# Replacements in a nanobody designed against acylphosphatase

The target was acylphosphatase from Lactobacillales.

Target sequence: MKNYKIIVFGTVQGVGFRYTTKAIADNMGIKGIVRNQSDGTVYIEAQGNSLLLSQFISSIKAPKNPFAKVTKIDVSEIPVKTYNDFSVTY

Starting nanobody, numbered sequentially along the chain: EVQLVESGGGVVQPGRSLRLSCAASGFTSPLASKHWVRQAPGKGLEWIGNIFNEDMQTYNPSLKSLVTISRDDSTNTLYLQMNSLRAEDTAIYYCARGLNYGALIDYWGKGTLVTVSS

The two are predicted to dock like this:
Amino acid sequence: MKNYKIIVFGTVQGVGFRYTTKAIADNMGIKGIVRNQSDGTVYIEAQGNSLLLSQFISSIKAPKNPFAKVTKIDVSEIPVKTYNDFSVTY
Amino acid sequence: EVQLVESGGGVVQPGRSLRLSCAASGFTSPLASKHWVRQAPGKGLEWIGNIFNEDMQTYNPSLKSLVTISRDDSTNTLYLQMNSLRAEDTAIYYCARGLNYGALIDYWGKGTLVTVSS
Repeated sequence: MKNYKIIVFGTVQGVGFRYTTKAIADNMGIKGIVRNQSDGTVYIEAQGNSLLLSQFISSIKAPKNPFAKVTKIDVSEIPVKTYNDFSVTY
Repeated sequence: EVQLVESGGGVVQPGRSLRLSCAASGFTSPLASKHWVRQAPGKGLEWIGNIFNEDMQTYNPSLKSLVTISRDDSTNTLYLQMNSLRAEDTAIYYCARGLNYGALIDYWGKGTLVTVSS
């Protein structure tokens, strides 16, 4: 069980990216949060096993929405937390 | 036919470096994720990192300072550079590939064994 802080750069705000991210996480059983940040990036906490997190990261790198584009992702490990689900926060 | 073949494994002393290769065949060069994953004896699978397109590498934070993933499109080969190897890096190392734009890993190599032994 790992928890990753993920910062997503690119054209990722105002294009449905947070809701797409939630859909991916829910389908995979990953818990955590996603929110926009004031600098134009998207902040994610994603908790799951190592292989699931790799697949989650790969999915969010390649959004199917043609108006969204990921240009960079920073990943760091944070302590395991308690989450009820994967939620969009503000 | 789709194949992924890892090579470069073997016995290596602690502190040394090793480069693994993964030759892919049967794919056209689609935009797909490529992964390195390892499994130490008696342990679960641990992802090492993945690459999307030519230059979007993402690494397991625990290994980020020790590994580098690269590729050579002309030979359709994926590389894993590992430095400062430790006994705990003893594992079978697999390359893997997802669907064209998908995250799901659907093709796995047979693996190459790396043994770090003093």

All structures and binding effects here were predicted, not measured, and could be mistaken.

## L to R at position 104

Introduced into the binder's CDR3 loop, L to R at position 104 improved the predicted affinity. The starting nanobody could not be placed reliably on the target, whereas this candidate could, with R104 just grazing target Q55. Arginine may suit this polar edge better than leucine, although so light a contact explained little. The candidate became the best design so far.

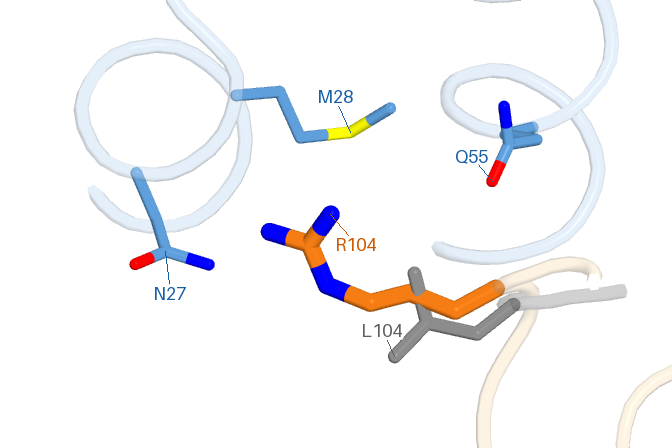
L to R at position 104, with the old side chain gray, the new one orange, and target N27, M28 and Q55 blue. Here and below, any dashes link polar atoms that lie close in one sampled model; the text follows the consensus of the predictions, so the two can differ.

## M to Y at position 56 and Q to N at position 57

The candidate carrying M to Y at position 56 and Q to N at position 57 underperformed the best design so far in predicted binding. In CDR2, M56 had rested against target K61 and V70, with a backbone hydrogen bond to K61, while binder Q57 had only brushed that lysine. The binding arrangement became uncertain, and neither replacement could be blamed alone. Both were dropped.

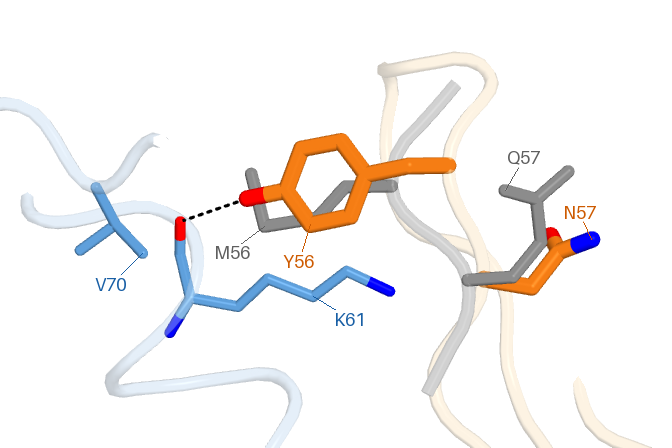
M to Y at position 56 and Q to N at position 57, near target K61 and V70.

## T to Y at position 58

The variant with T to Y at position 58 was predicted to bind less tightly than the best design so far. Binder T58, in CDR2, had lain against target I57 and V75 and hydrogen-bonded to K61. With tyrosine, no reliable placement emerged, perhaps because the ring was too large for that space. Threonine stayed.

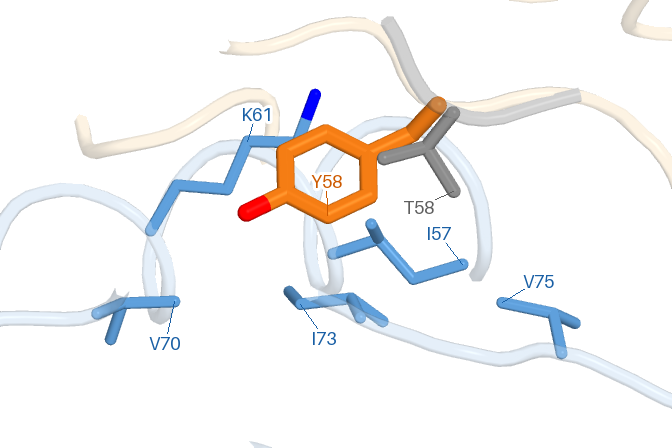
T to Y at position 58, overlaid on the earlier pose, with target I57, K61, V70, I73 and V75.

## Y to V at position 101

Replacing Y with V at position 101 left the nanobody about as good a predicted binder as before. The CDR3 tyrosine had leaned on target A62, while the shorter valine found no lasting contact. That interaction apparently contributed little at this stage. The replacement was not carried forward.

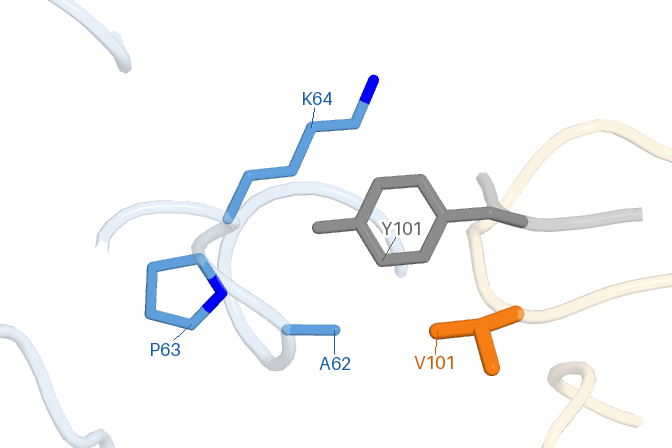
Y to V at position 101, near target A62, P63 and K64.

## L to E at position 31, M to E at position 56 and A to G at position 103

Introducing L to E at position 31, M to E at position 56 and A to G at position 103 sharply lowered the predicted affinity. Binder L31 had made no stable contact, but M56 had covered target K61 and V70, and binder A103 had sat against target Q55, S58 and S59. The candidate had no dependable pose. Losing nonpolar packing was a plausible cause, though the effects could not be separated. All three were discarded.

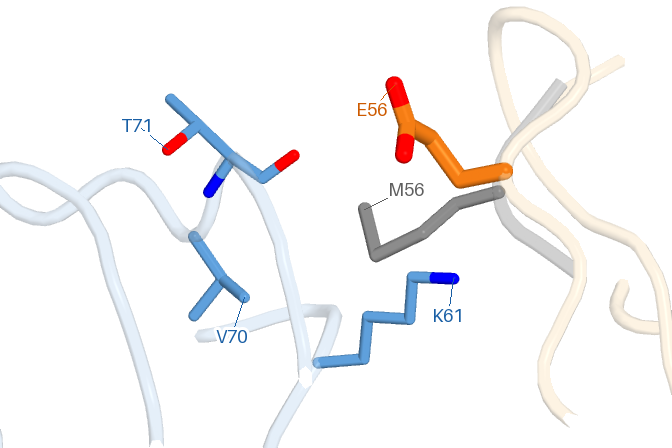
M to E at position 56, near target K61, V70 and T71.

## R to Y at position 104

Placed in the binder, R to Y at position 104 compromised the expected affinity. Arginine had only skimmed target Q55, yet tyrosine, like the original leucine, left the complex poorly defined. This suggested a preference for a flexible, charged side chain, and R104 was retained.

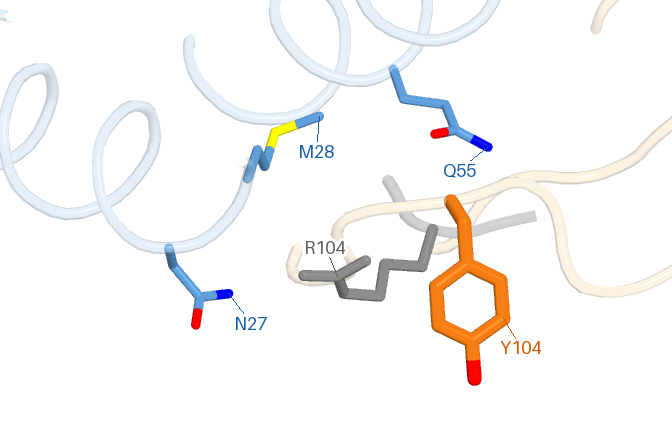
R to Y at position 104, near target N27, M28 and Q55.

## S to D at position 33, K to M at position 34 and M to F at position 56

The candidate with S to D at position 33, K to M at position 34 and M to F at position 56 outperformed the best design so far in predicted binding. Binder F56 lacked the earlier backbone hydrogen bond but extended the packing from target K61 and V70 along the strand to T71, K72 and I73. In CDR1, D33 lightly touched target S58 and K61, and position 34 still had no steady partner.

Binder F52 shifted from target A62 to S58, while binder N50 and T58 lost hydrogen bonds to target K61. The flat ring's wider coverage may have outweighed these losses, but its contribution was not isolated. All three replacements were kept.

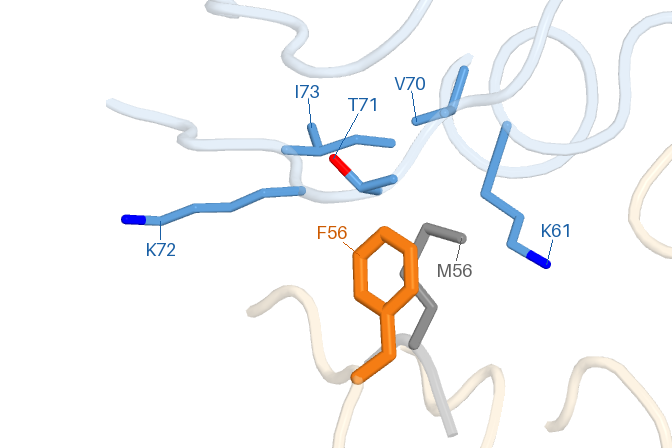
M to F at position 56, near target K61, V70, T71, K72 and I73.

## I to A at position 105

With I to A at position 105, the nanobody was expected to bind less tightly than the best design so far. The CDR3 isoleucine had pressed against target Q55, which alanine scarcely reached. Binder H35 and N50 also traded hydrogen bonds with target S54 for bonds to S58 and K61, respectively, suggesting a shift along the helix. I105 stayed.

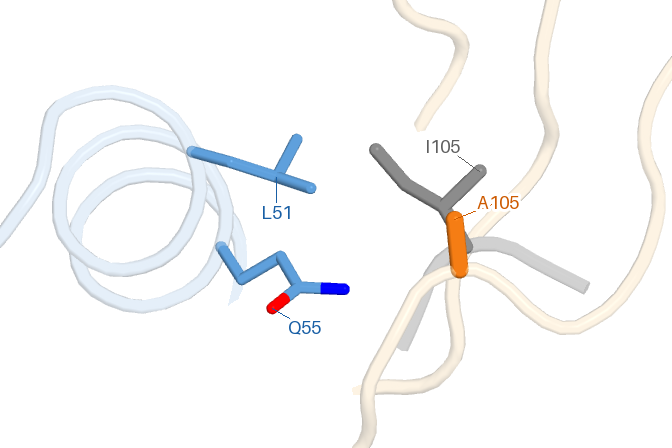
I to A at position 105, near target L51 and Q55.

## I to K at position 105

The replacement I to K at position 105 left a weaker predicted binder. Lysine made no persistent contact, and binder N50 lost its hydrogen bonds to target S54. New bonds from binder N50 and T58 to target K61 apparently did not compensate. Side-chain length alone seemed no substitute for isoleucine's branched, nonpolar shape, and lysine was not kept.

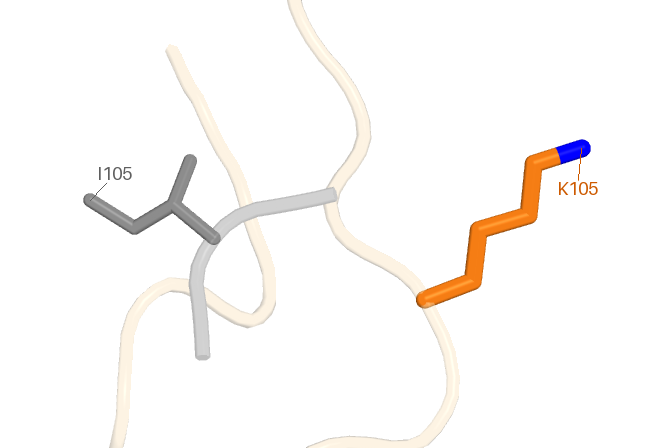
I to K at position 105, with the old binder overlaid on the new pose.

## Q to E at position 57 and G to A at position 98

Introducing Q to E at position 57 and G to A at position 98 raised the computed affinity. Binder E57 only grazed target K61, though their opposite charges may have helped. A98 had no steady target contact and might have stiffened CDR3.

Framework V37 and L45 now met target L51, and binder N50 gained a hydrogen bond to target K61, while some contacts with target S54 and Y4 disappeared. Neither replacement could be credited alone, and both were carried forward.

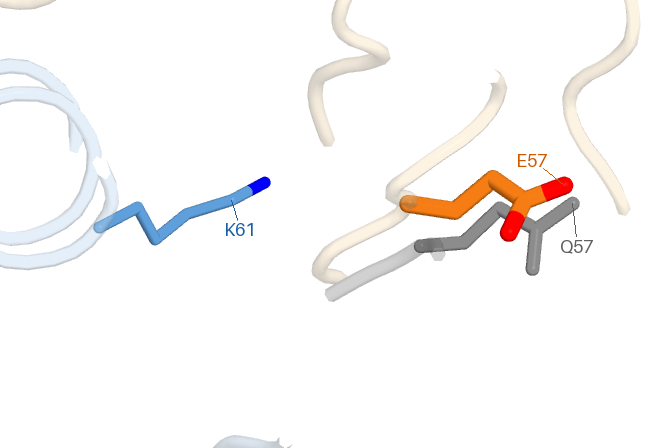
Q to E at position 57, near target K61.

## T to D at position 58

Once in the binder, T to D at position 58 severely compromised the predicted affinity. Threonine had fitted against target I57 and K61 and hydrogen-bonded to the lysine, whereas aspartate gave no trustworthy pose. Despite the nearby positive charge, burying a carboxylate beside isoleucine was probably costly. T58 remained.

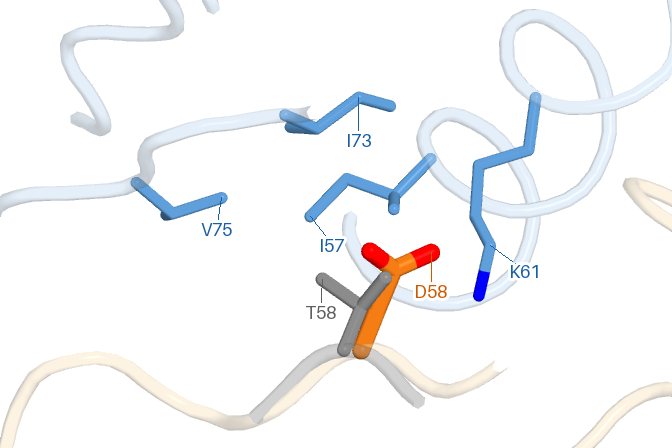
T to D at position 58, overlaid on the earlier pose, with target I57, K61, I73 and V75.

## F to W at position 52 and G to Y at position 102

The candidate bearing F to W at position 52 and G to Y at position 102 fell short of the best design so far in modelled binding. Binder F52 had contacted target S58, K61 and A62, but tryptophan kept only A62. Binder Y102 preserved a backbone hydrogen bond to target S59 and reached I24, N27 and M28, yet framework V37 and L45 left target L51. The added bulk may have tilted the binder. Neither replacement was kept.

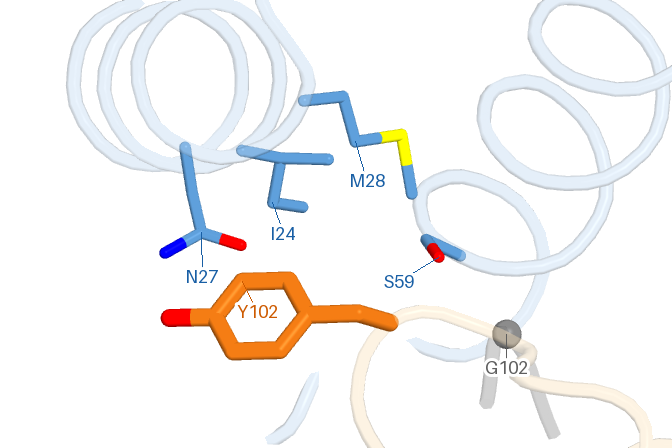
G to Y at position 102, with the old binder overlaid on the new pose, near target I24, N27, M28 and S59.

## D to L at position 33

The variant with D to L at position 33 was predicted to hold the target less tightly than the best design so far. Aspartate had hydrogen-bonded to target S58, while leucine could only rest against it, and framework V37 and L45 again parted from target L51. A polar partner seemed to suit the serine hydroxyl better, and D33 stayed.

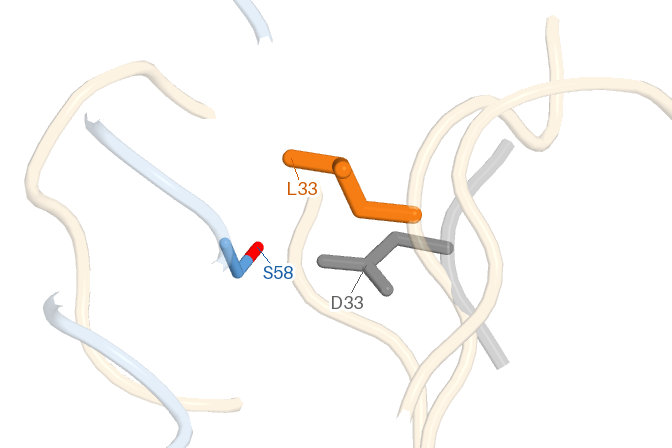
D to L at position 33, near target S58.

## S to L at position 29

The replacement S to L at position 29 made the nanobody a stronger predicted binder. Neither residue at this CDR1 position steadily touched the target, so the effect was probably indirect. Binder D55 gained a salt bridge with target K61, and binder F56 regained target T71 and I73, although binder N50 and F52 lost contacts. This candidate became the best design so far.

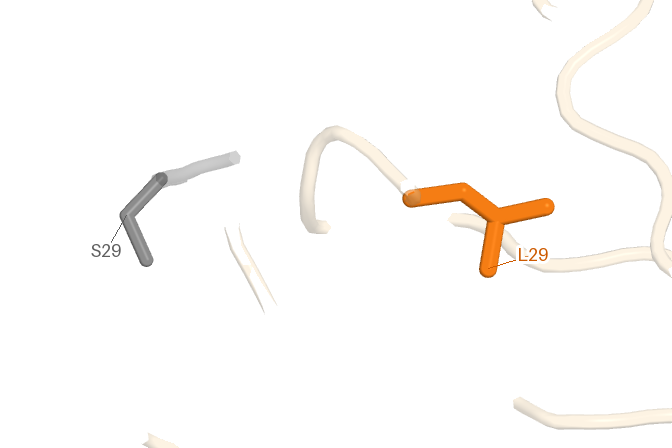
S to L at position 29, with the old binder overlaid on the new pose.

## A to S at position 32

Introducing A to S at position 32 kept the predicted affinity about the same. This CDR1 position made no lasting target contact before or after, consistent with an added hydroxyl mattering little. Alanine was retained.

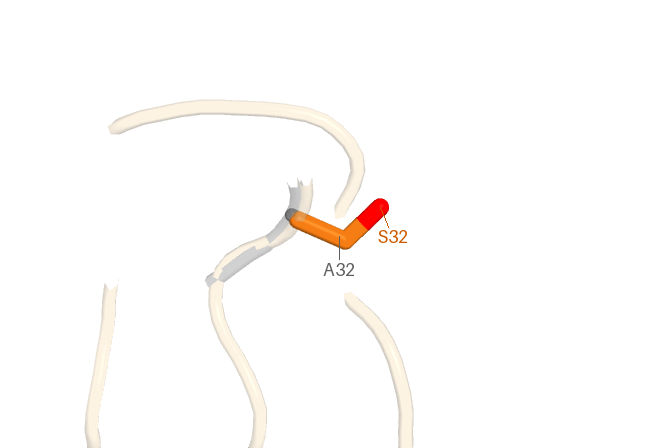
A to S at position 32 of the binder.

## F to E at position 56 and T to V at position 58

Introduced together, F to E at position 56 and T to V at position 58 greatly compromised the expected affinity. Binder E56 kept the backbone hydrogen bond to target K61 but lost all the ring's packing, and binder V58 only brushed target I57, K61 and V75. The salt bridge from binder D55 also disappeared, as did the contacts of framework V37 and L45. Losing the ring was a likely but unisolated cause. Both replacements were dropped.

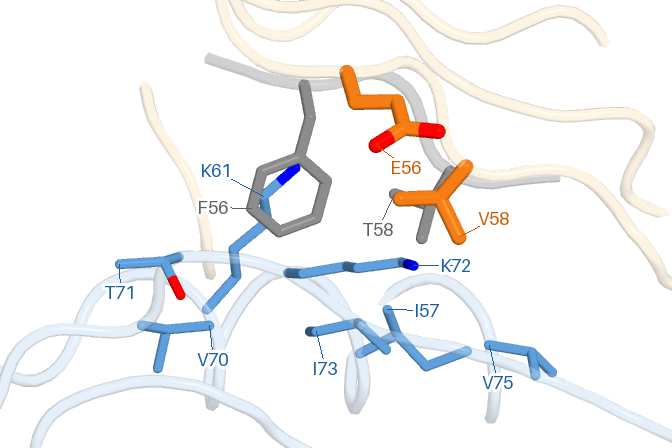
F to E at position 56 and T to V at position 58, near target I57, K61, V70 to I73, and V75.

## T to V at position 58, L to E at position 99 and I to M at position 105

The candidate combining T to V at position 58, L to E at position 99 and I to M at position 105 trailed the best design so far in predicted binding. Binder V58 kept contact with target I57 and added K61. In CDR3, position 99 still lacked a steady partner, while M105 grazed target L51 and S54, where isoleucine by then had no stable contact. These contacts did not explain the decline, and the candidate was set aside.

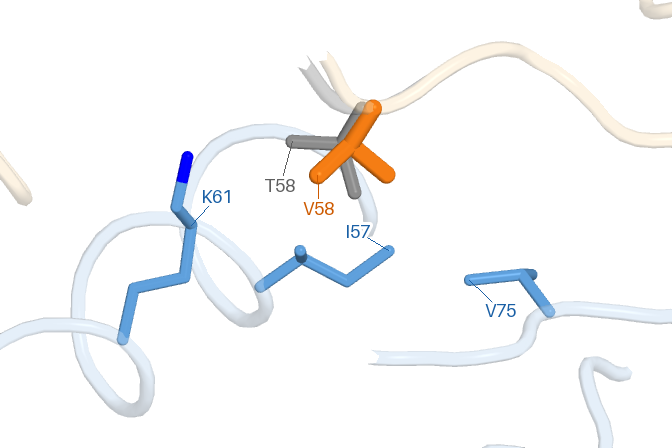
T to V at position 58, near target I57, K61 and V75.

## N to S at position 100

With N to S at position 100, the nanobody was computed to bind less tightly than the best design so far. The CDR3 asparagine had lightly touched target S58. Serine lost that contact, and the salt bridge between binder D55 and target K61 vanished too. N100 may have supported the pose indirectly, and it stayed.

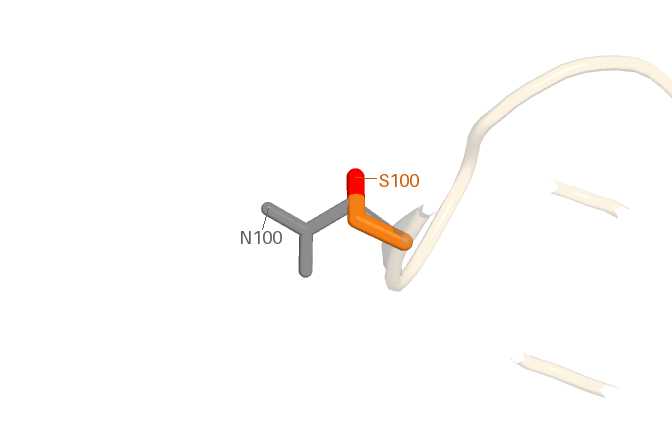
N to S at position 100 of the binder.

## D to T at position 55

The replacement D to T at position 55 left a far weaker predicted binder. The CDR2 aspartate had formed a salt bridge with target K61, which neutral threonine hardly touched. Because this replacement came alone, it offered good evidence that the charge pair mattered. D55 was kept.

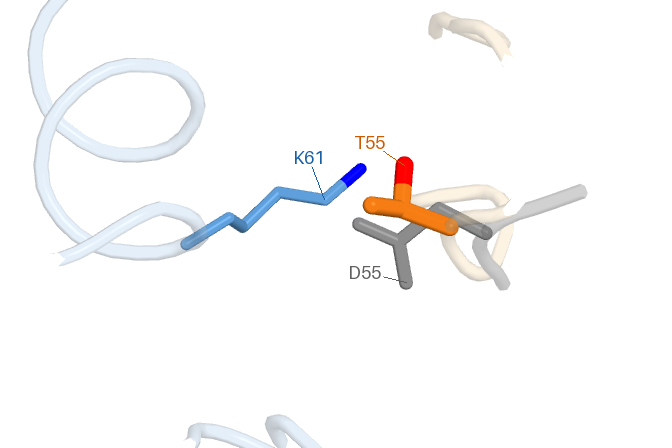
D to T at position 55, near target K61.

## The final design and what the predictions favored

The best design overall was the candidate that added S to L at position 29. It also carried D33, M34, F56, E57, A98 and R104, had a confidently modelled interface, and was predicted to bind far better than the starting nanobody.

Final sequence: EVQLVESGGGVVQPGRSLRLSCAASGFTLPLADMHWVRQAPGKGLEWIGNIFNEDFETYNPSLKSLVTISRDDSTNTLYLQMNSLRAEDTAIYYCARALNYGARIDYWGKGTLVTVSS

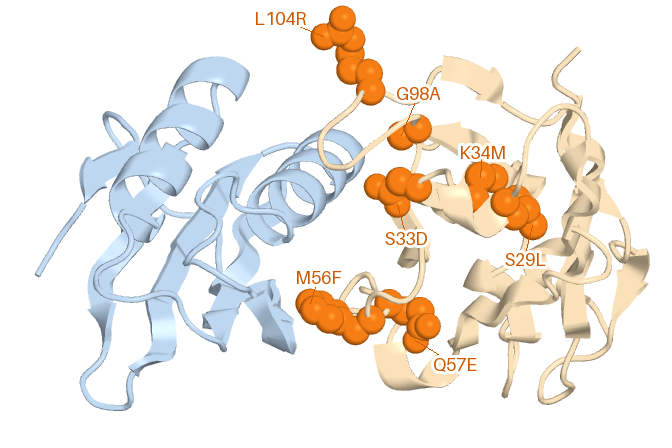
The final complex, with the target pale blue, the binder pale orange, and side chains that differ from the start as orange spheres.

In CDR2, the predictions favored an acidic residue at position 55 to pair with target K61, a nonpolar ring at 56 across that lysine and the V70 to I73 strand, and a small, neutral threonine at 58 against target I57. CDR1 position 33 suited a hydrogen-bond partner for target S58. In CDR3, Y101 lay against target S58, K61 and A62, and the backbone of binder G102 bonded to target Q55 and S58.

The framework supplied nonpolar surface, though it was never varied. Binder V37, L45 and W108 gathered around target L51, binder W47 lay along target S50, S54 and I57, and binder P61 met target Y4 and V75 to E77.

The predictions argued against removing the binder's charge at 55, adding a ring or an acid at 58, or placing leucine at 33. Combinations with glutamate at 56, or with larger rings at 52 and 102, also fared poorly. They favored keeping L29, N100, R104 and I105, even though these binder residues had little or no direct contact with the target.